Designing a helical minibinder against shikimate kinase

This site on shikimate kinase from Litorimonas taeanensis posed a mixed chemical problem. Its helices and loops presented aliphatic and aromatic side chains among charged ones, so a binder had to cover nonpolar surface without stranding nearby charges.

Target sequence: MKLSRTDFEAHFSAGTLRLAFIGMSNIGKSYTASRLAKSYNFELIEIDQLIQDEMGHSDMEAFAQWQGQPYSEGYAKREMESTALETRALEKAMNAEGSNIILDTPGSVIYTGEKTLKALQSTHYIVYISASDERVEGLKKQYFANPKPLIWREHYQKASHQSNEEAILTSFPKLLTARARTYEDLADITLPSEFILDAKNQVSDIFDFLKPAI

Starting binder, 91 residues: SFAEELREIAEAFRNLAKEFGEFPNPSLSNLSFFIQEHLENLEAFLADVAGSGPSEEERKEVLKIARDQIREIAEFARDFLRRFRRRRRRR

Predicted complex (target, then binder):
């Protein structure tokens, strides 16, 4: 939901501001959401926590292992089931009542469907935490060291000469690029990671950055 | 002194890095990379300020920023670990 600076400030003062953080899932995005929530008294809703609550006693590590890699047998079905779980959690979170709210969404939020995303866009100010070139390299390095299951959709591509692992490594940058374009289209404002990582910028500078220029 | 306080902040960096910097658990490696990345950026910030000939007021502000950020990072990391351990035990 696009906001003017005046509307943003009015919603914040009234306790009706709804932020949704999107971008590749990483601890830095969660850290930023946590800092803003603490300093400006937002309720923080973590969609991953809602997914875990719906799954009962399963942990996220077990969930990721169950989902598997895109070359695993049955991956497409598990991908659909994961997306369905996230969609239900997001719909529940979008209807949360209370004061000002930040939703911290998984990187796969963009796959929850057109109806759900339109609802999110109509009710939330969407903040994209973008990755600099350096953070993209960091994400690739982290993934290479500890490959985790992701929602790959059509972006896993294996050439005949590649191993499964080689195909993951060459496909991962393509996945990141495709997701970045979708996040940019969905977002109301883009918050660069280098702005957040710059120690000169305090949480108040981050909050001021979120306010529309006009 | 400003130099002594910078040394104390550098020691707090090293202690934080030791506490969280090398996890054998793959699911926690992202926490390690996060902590390292923030400490490197904070170190670069302190070096820039130290080299710029800062005023007494700038020194106080920089030290407050550094201490607050180390505290916030440590609190977030501890909360993350606590929630991670609770999730593993809920099964």
């Amino acid at each position: 939901m696009k906001l003017s600076r005046t509307d943003f400030e009015a919603h914040f003062s009234a306790g009706t501001l709804r932020l949704a953080f999107i971008g590749m899932s990483n601890i830095g995005k969660s850290y930023t959401a946590s800092r803003l929530a603490k300093s400006y008294n937002f309720e923080l809703i973590e969609i991953d926590q809602l997914i875990q609550d719906e799954m009962g006693h399963s942990d996220m590590e077990a969930f990721a292992q169950w989902q598997g890699q895109p070359y695993s047998e049955g991956y497409a079905k598990r991908e659909m089931e994961s997306t369905a779980l996230e969609t239900r959690a997001l719909e529940k979170a979008m209807n949360a009542e209370g004061s000002n709210i930040i939703l911290d969404t998984p990187g796969s939020v963009i796959y929850t469907g057109e109806k759900t995303l339109k609802a999110l866009q109509s009710t939330h100010y969407i903040v994209y935490i973008s990755a600099s070139d350096e953070r993209v390299e960091g994400l690739k390095k982290q993934y290479f060291a500890n490959p985790k299951p992701l929602i790959w959709r059509e972006h896993y591509q294996k050439a005949s000469h590649q191993s499964n692992e080689e195909a993951i490594l060459t496909s991962f940058p393509k996945l990141l690029t495709a997701r970045a374009r979708t996040y940019e289209d969905l977002a109301d404002i883009t918050l660069p990671s280098e702005f957040i990582l710059d120690a000169k910028n305090q949480v108040s500078d981050i909050f001021d950055f979120l306010k529309p220029a006009i | 002194s400003f130099a002594e306080e910078l040394r104390e902040i550098a020691e707090a960096f090293r202690n934080l890095a030791k506490e969280f910097g090398e996890f054998p658990n793959p699911s926690l490696s992202n926490l390690s990379f996060f902590i390292q990345e923030h400490l490197e950026n904070l170190e670069a910030f302190l070096a820039d300020v130290a080299g710029s000939g800062p005023s007494e007021e700038e020194r106080k502000e920089v030290l407050k920023i550094a201490r607050d950020q180390i505290r916030e990072i440590a609190e977030f990391a501890r909360d993350f670990l606590r929630r991670f351990r609770r999730r593993r035990r809920r099964r």

Nothing was measured: the structures were computed, and each outcome was inferred from how a structure prediction model rated the interface. All edits were to the binder, and each variant was compared with the parent, the best design up to that point.

1. Glu37 to Pro with Arg88 to Lys lowered predicted affinity. In helix 2, Glu37 had formed a salt bridge with target Arg135 and rested on target Leu197; proline hardly reached either, and it tends to distort helices. In helix 3, Lys88 did not keep arginine's bridge to target Glu61.

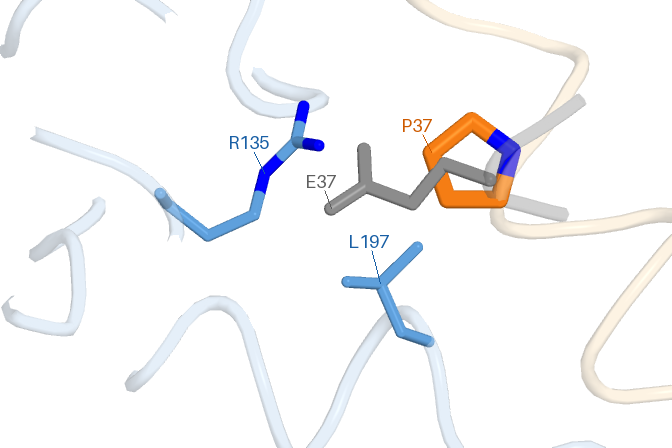
Glu37 to Pro beside target Arg135 and Leu197, with the old side chain gray, the new one orange and target residues blue. The close-ups each come from a single predicted structure, whose polar contacts are dashed; the discussion ignores those that don't recur across predictions.

2. With Glu37 to Ala and Arg87 to Ala, predicted affinity fell. Ala37 only grazed target Arg135, and Ala87, in helix 3, gave up most of the contact with target Gln52. Alanine suits a helix, so lost charge and reach were the likelier cause.

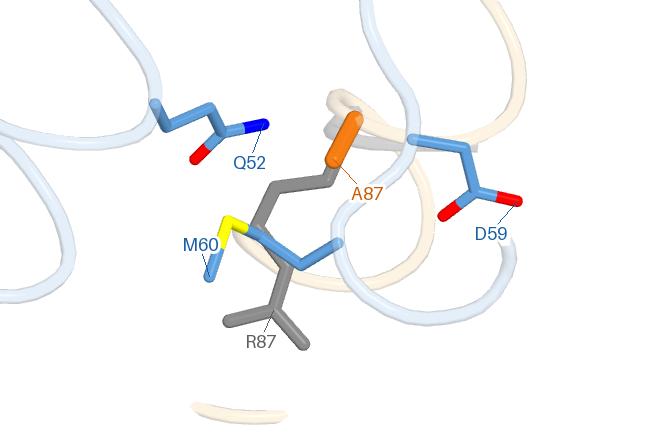
Arg87 to Ala, with target Gln52, Asp59 and Met60.

3. Leu31 to Phe plus Phe34 to Tyr scored far below the parent. Both original helix 2 residues had lain against target Ile27, and Phe34 also against target Gly28 and Tyr31. The variant could not be placed reliably; perhaps this nonpolar patch had no room for extra bulk or a hydroxyl.

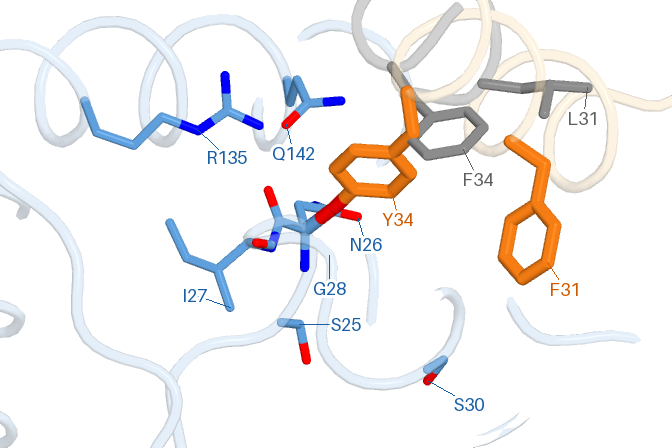
Phe34 to Tyr and Leu31 to Phe, near target Ile27, Gly28 and Ser30.

4. Phe76 to Lys and Arg88 to Phe gave a much lower predicted affinity. From helix 3, Phe76 had covered target Ile27, Ser30, Tyr31 and Ser34, while Arg88 had paired with target Glu61. No dependable binding arrangement emerged, possibly because a charge had replaced a ring on a largely nonpolar surface.

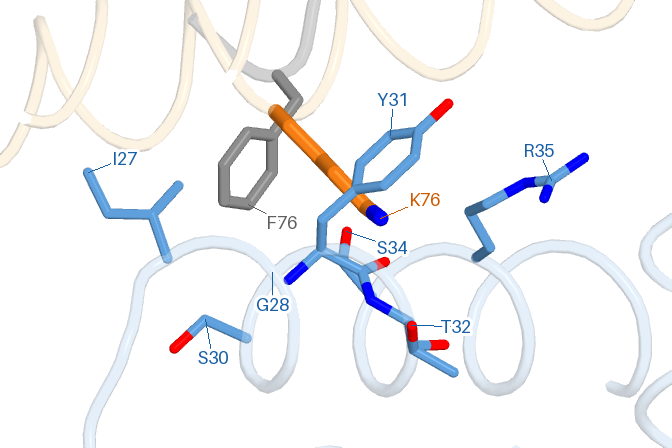
Phe76 to Lys, laid onto the parent's pose, with target Ile27, Ser30, Tyr31 and Ser34.

5. The variant with Glu75 to Leu and Arg83 to Lys was expected to be a weaker binder. Helix 3 lost its salt bridges from Glu75 to target Lys38 and from Arg83 to target Glu46, and the binder shifted. Lysine retained the charge but perhaps lacked arginine's reach.

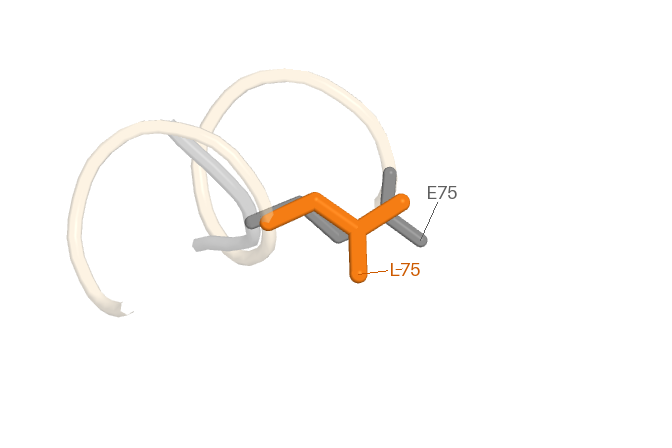
Glu75 to Leu, with the parent laid onto the new pose and no target residue close enough to draw.

6. With His38 to Phe and Ile65 to Ala, predicted affinity rose. His38, in helix 2, had contacted target Tyr31 and Leu197; phenylalanine kept these and added target Ile196 and Ala199. The binder repositioned, and Ala65 in helix 3 settled against target Lys200, whereas isoleucine had only brushed that loop. A nonpolar ring and a smaller side chain plausibly allowed a closer fit. Both edits were carried forward.

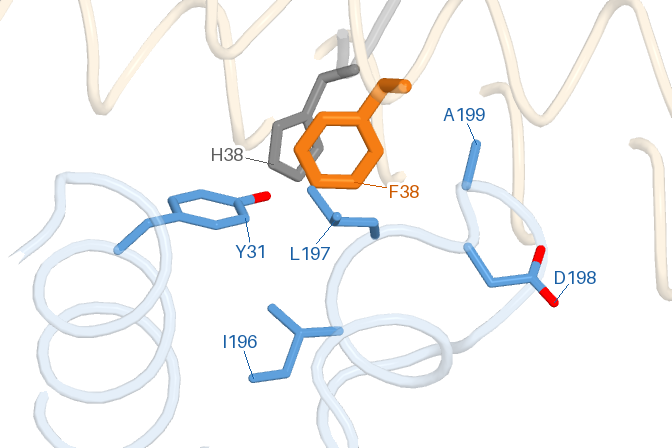
His38 to Phe among target Tyr31, Ile196, Leu197 and Ala199.

7. Phe38 to Tyr with Ala65 to Val scored below the new parent. Tyr38 kept target Tyr31 and Leu197 but lost target Ile196 and Ala199. As the binder moved, Val65 met target Gln202 instead of Lys200. The hydroxyl or the larger valine may have prevented the previous fit.

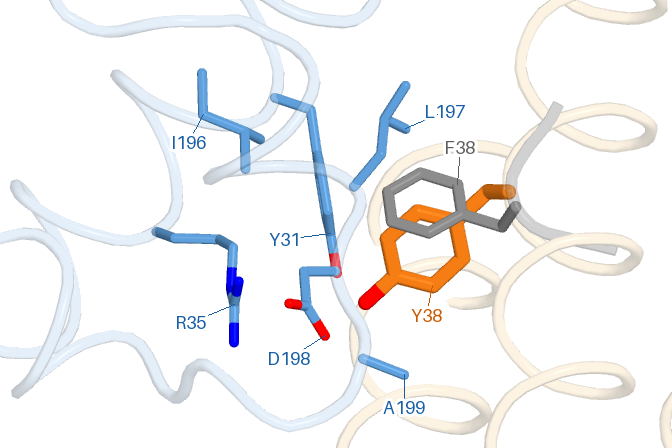
Phe38 to Tyr among target Tyr31, Ile196, Leu197 and Ala199.

8. For Glu37 to Leu with Arg87 to His, predicted affinity was lower. Leu37 lay against target Arg135 and Leu197 but could not form a salt bridge. His87 gained a hydrogen bond to target Gln49, which arginine had scarcely touched. That apparently did not offset the lost charge pair or a shift that separated binder Phe38 from target Tyr31.

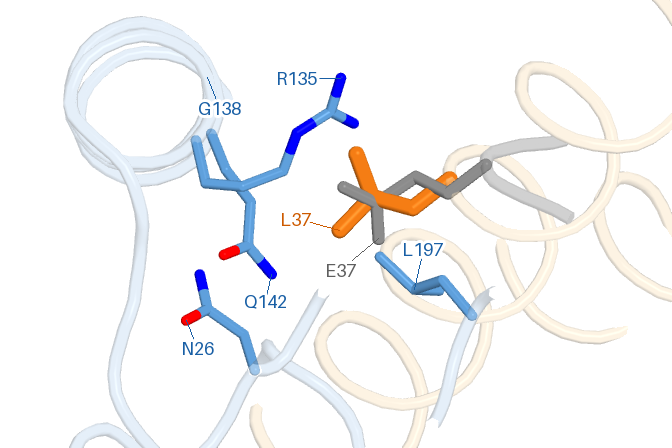
Glu37 to Leu, with target Arg135, Gln142 and Leu197.

9. Ala66 to Ser and Ile73 to Leu, both in helix 3, reduced predicted affinity. Position 66 stayed at the fringe of target Ala199, and position 73 stayed on target Tyr31, so the local contacts explained little. The binder did shift, however, and its Phe38 lost target Tyr31 and Ile196.

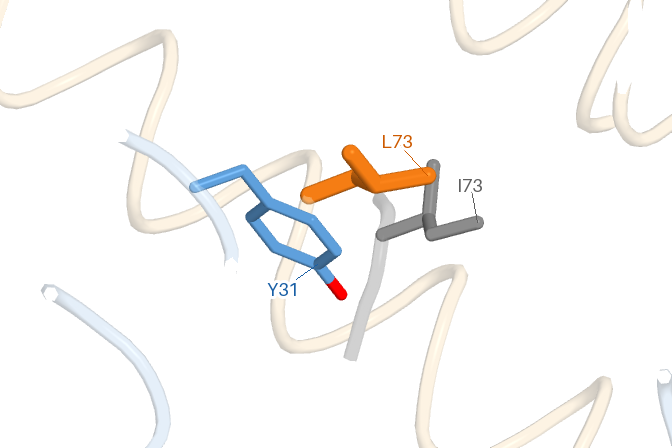
Ile73 to Leu against target Tyr31.

10. Asp68 to Glu with Glu72 to Asp, both in helix 3, scored above the parent. Asp68 had only skimmed target Gln202, whereas the longer glutamate formed a salt bridge with target Arg35. The shorter Asp72 kept that position's bridge to the same arginine and also nestled against it and target Tyr31. Binder Glu75 regained its bridge to target Lys38, though Phe38 left target Ile196. Better pairing with this basic patch probably explained the gain, and both edits were carried forward.

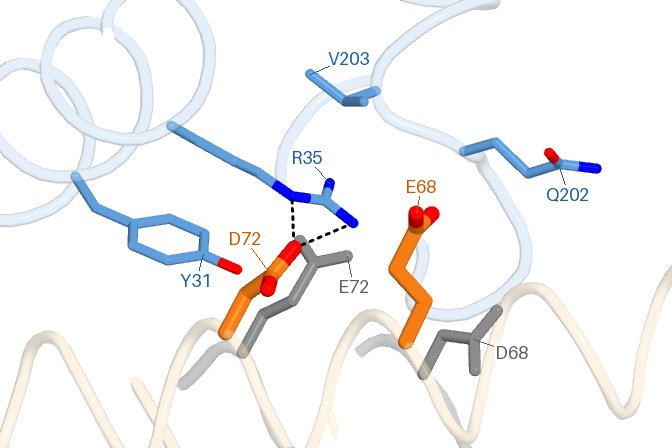
Glu72 to Asp and Asp68 to Glu, with target Tyr31, Arg35 and Gln202.

11. Phe38 to His with Phe76 to Tyr was expected to be a much weaker binder than the new parent. His38 lost target Ala199, and Tyr76 lost target Ile27, although both kept their other partners. More polar rings seemed poorly suited to these nonpolar neighbors.

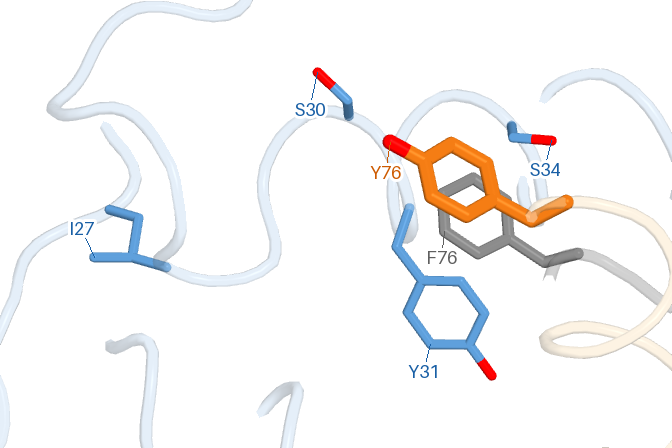
Phe76 to Tyr, with target Ile27, Ser30, Tyr31 and Ser34.

12. After Val62 to Ala and Arg83 to Gln, predicted affinity fell. Val62, in helix 3, had leaned on target Lys200, where alanine made no lasting contact. Neutral Gln83 could not replace the salt bridge to target Glu46.

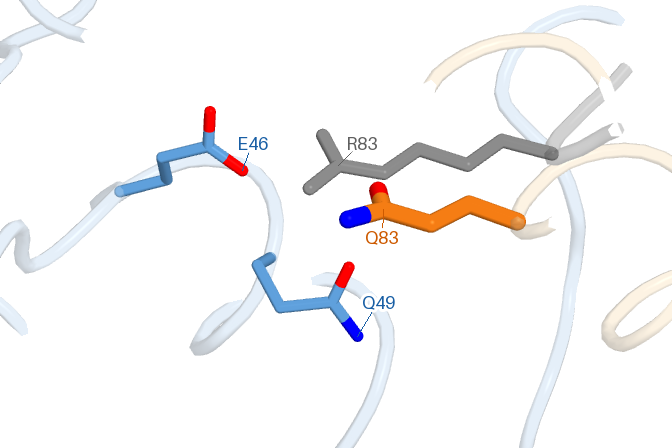
Arg83 to Gln near target Glu46 and Gln49.

13. Leu42 to Asp plus Val62 to Trp lowered predicted affinity sharply. Leu42, in helix 2, had made no consistent target contact; aspartate put a charge at the edge of target Leu197 and Ala199. Trp62 still met target Lys200, but binder Phe38 lost target Ala199. Either the unpaired charge or the bulky ring could have disturbed this corner.

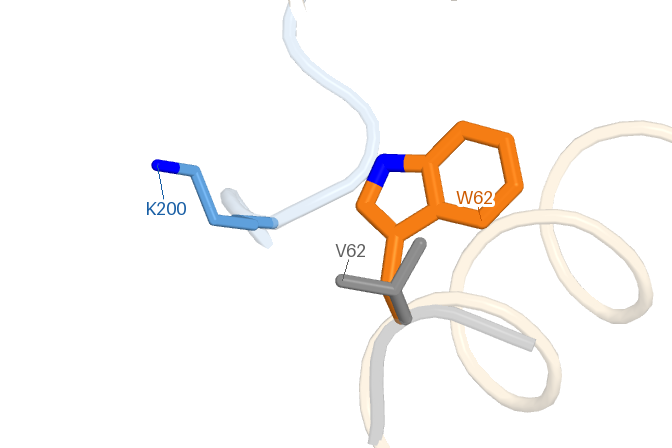
Val62 to Trp beside target Lys200, with the parent laid onto the new pose.

14. With Glu68 to Lys and Ile73 to Val, predicted affinity was far lower. The charge reversal removed position 68's bridge to target Arg35 and may have introduced repulsion. Val73 still touched target Tyr31, but binder Phe38 lost that ring and target Ala199.

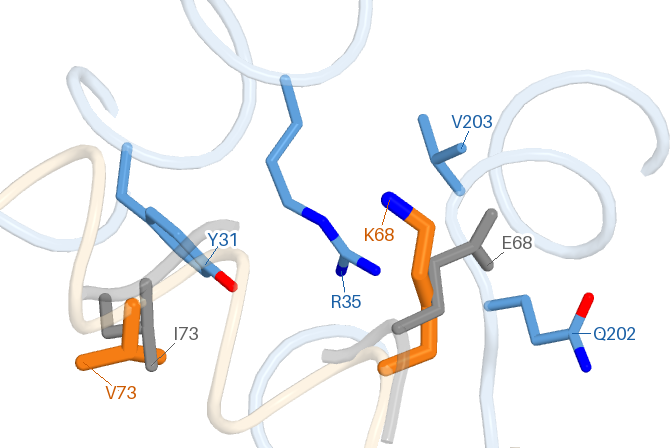
Glu68 to Lys and Ile73 to Val, with target Tyr31, Arg35 and Gln202.

15. Phe38 to Ile with Ala66 to Lys scored far below the parent. Ile38 held only target Leu197, losing target Tyr31 and Ala199, which suggested that hydrophobicity without the ring's span was insufficient. Lys66 pressed on target Ala199, which alanine had barely reached, while binder Val62 and Ala65 came away from target Lys200.

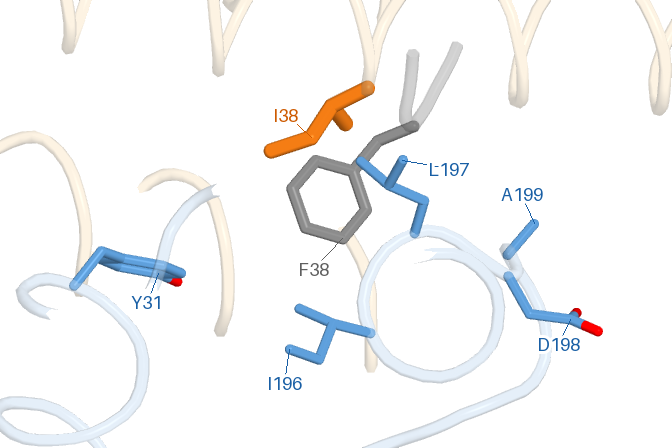
Phe38 to Ile among target Tyr31, Leu197 and Ala199.

16. The pairing of Glu75 to Gln and Arg87 to Tyr was expected to be a weaker binder. Gln75 resembled glutamate in shape but lacked the charge to bridge to target Lys38. Tyr87 traded a marginal contact with target Gln52 for packing on target Ser58, apparently too little to compensate.

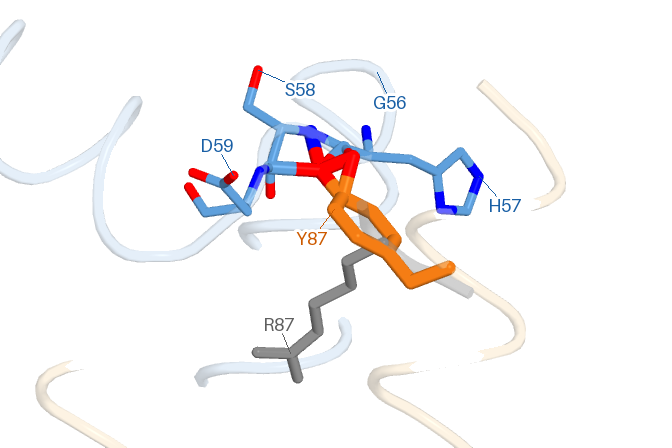
Arg87 to Tyr near target His57, Ser58 and Asp59, with the parent laid onto the new pose.

17. With Pro26 to Asp and Glu68 to Gln, predicted affinity fell steeply. In helix 2, Asp26 formed a hydrogen bond to target Asn146, on which proline had rested. Gln68 lost the bridge to target Arg35. As lysine had also done so, the acid probably mattered, though losing the rigid proline may have contributed.

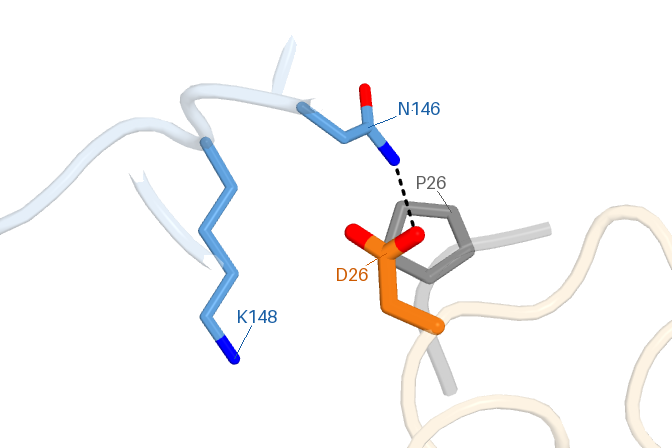
Pro26 to Asp near target Asn146 and Lys148, with the parent laid onto the new pose.

The best design was variant 10, carrying His38 to Phe, Ile65 to Ala, Asp68 to Glu and Glu72 to Asp. Its predicted affinity was far higher than that of the starting binder, and its interface was modelled with confidence.

Final sequence: SFAEELREIAEAFRNLAKEFGEFPNPSLSNLSFFIQEFLENLEAFLADVAGSGPSEEERKEVLKAAREQIRDIAEFARDFLRRFRRRRRRR

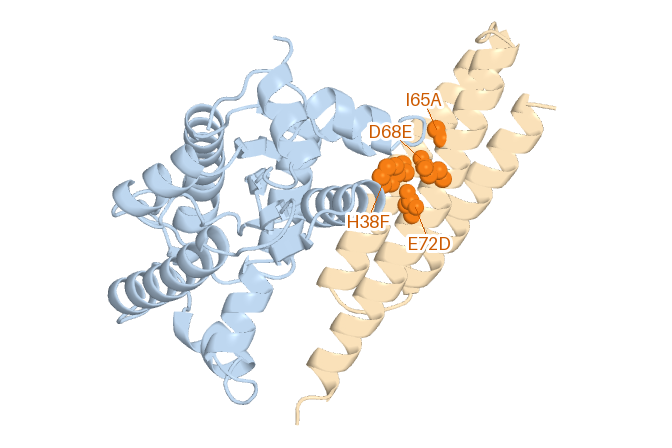
The whole final complex, with the target pale blue, the binder pale orange and side chains that differ from the start as orange spheres.

Because edits always came in pairs, preferences at single positions remained inferences. The predictions favored a nonpolar center, with binder Leu31, Phe34, Phe38, Ile73 and Phe76 together covering target Ile27, Tyr31, Leu197 and Ala199. Position 38 did best with phenylalanine rather than histidine, tyrosine or isoleucine. Against target Lys200, compact Val62 and Ala65 were preferred.

Around that center, the predictions favored complementary charges of suitable length: binder Glu68 and Asp72 for target Arg35, Glu37 for target Arg135, Glu75 for target Lys38, and Arg83 for target Glu46. They argued against neutralizing or reversing those charges, making the central rings more polar, or placing extra bulk or charge beside target Ala199 and Lys200.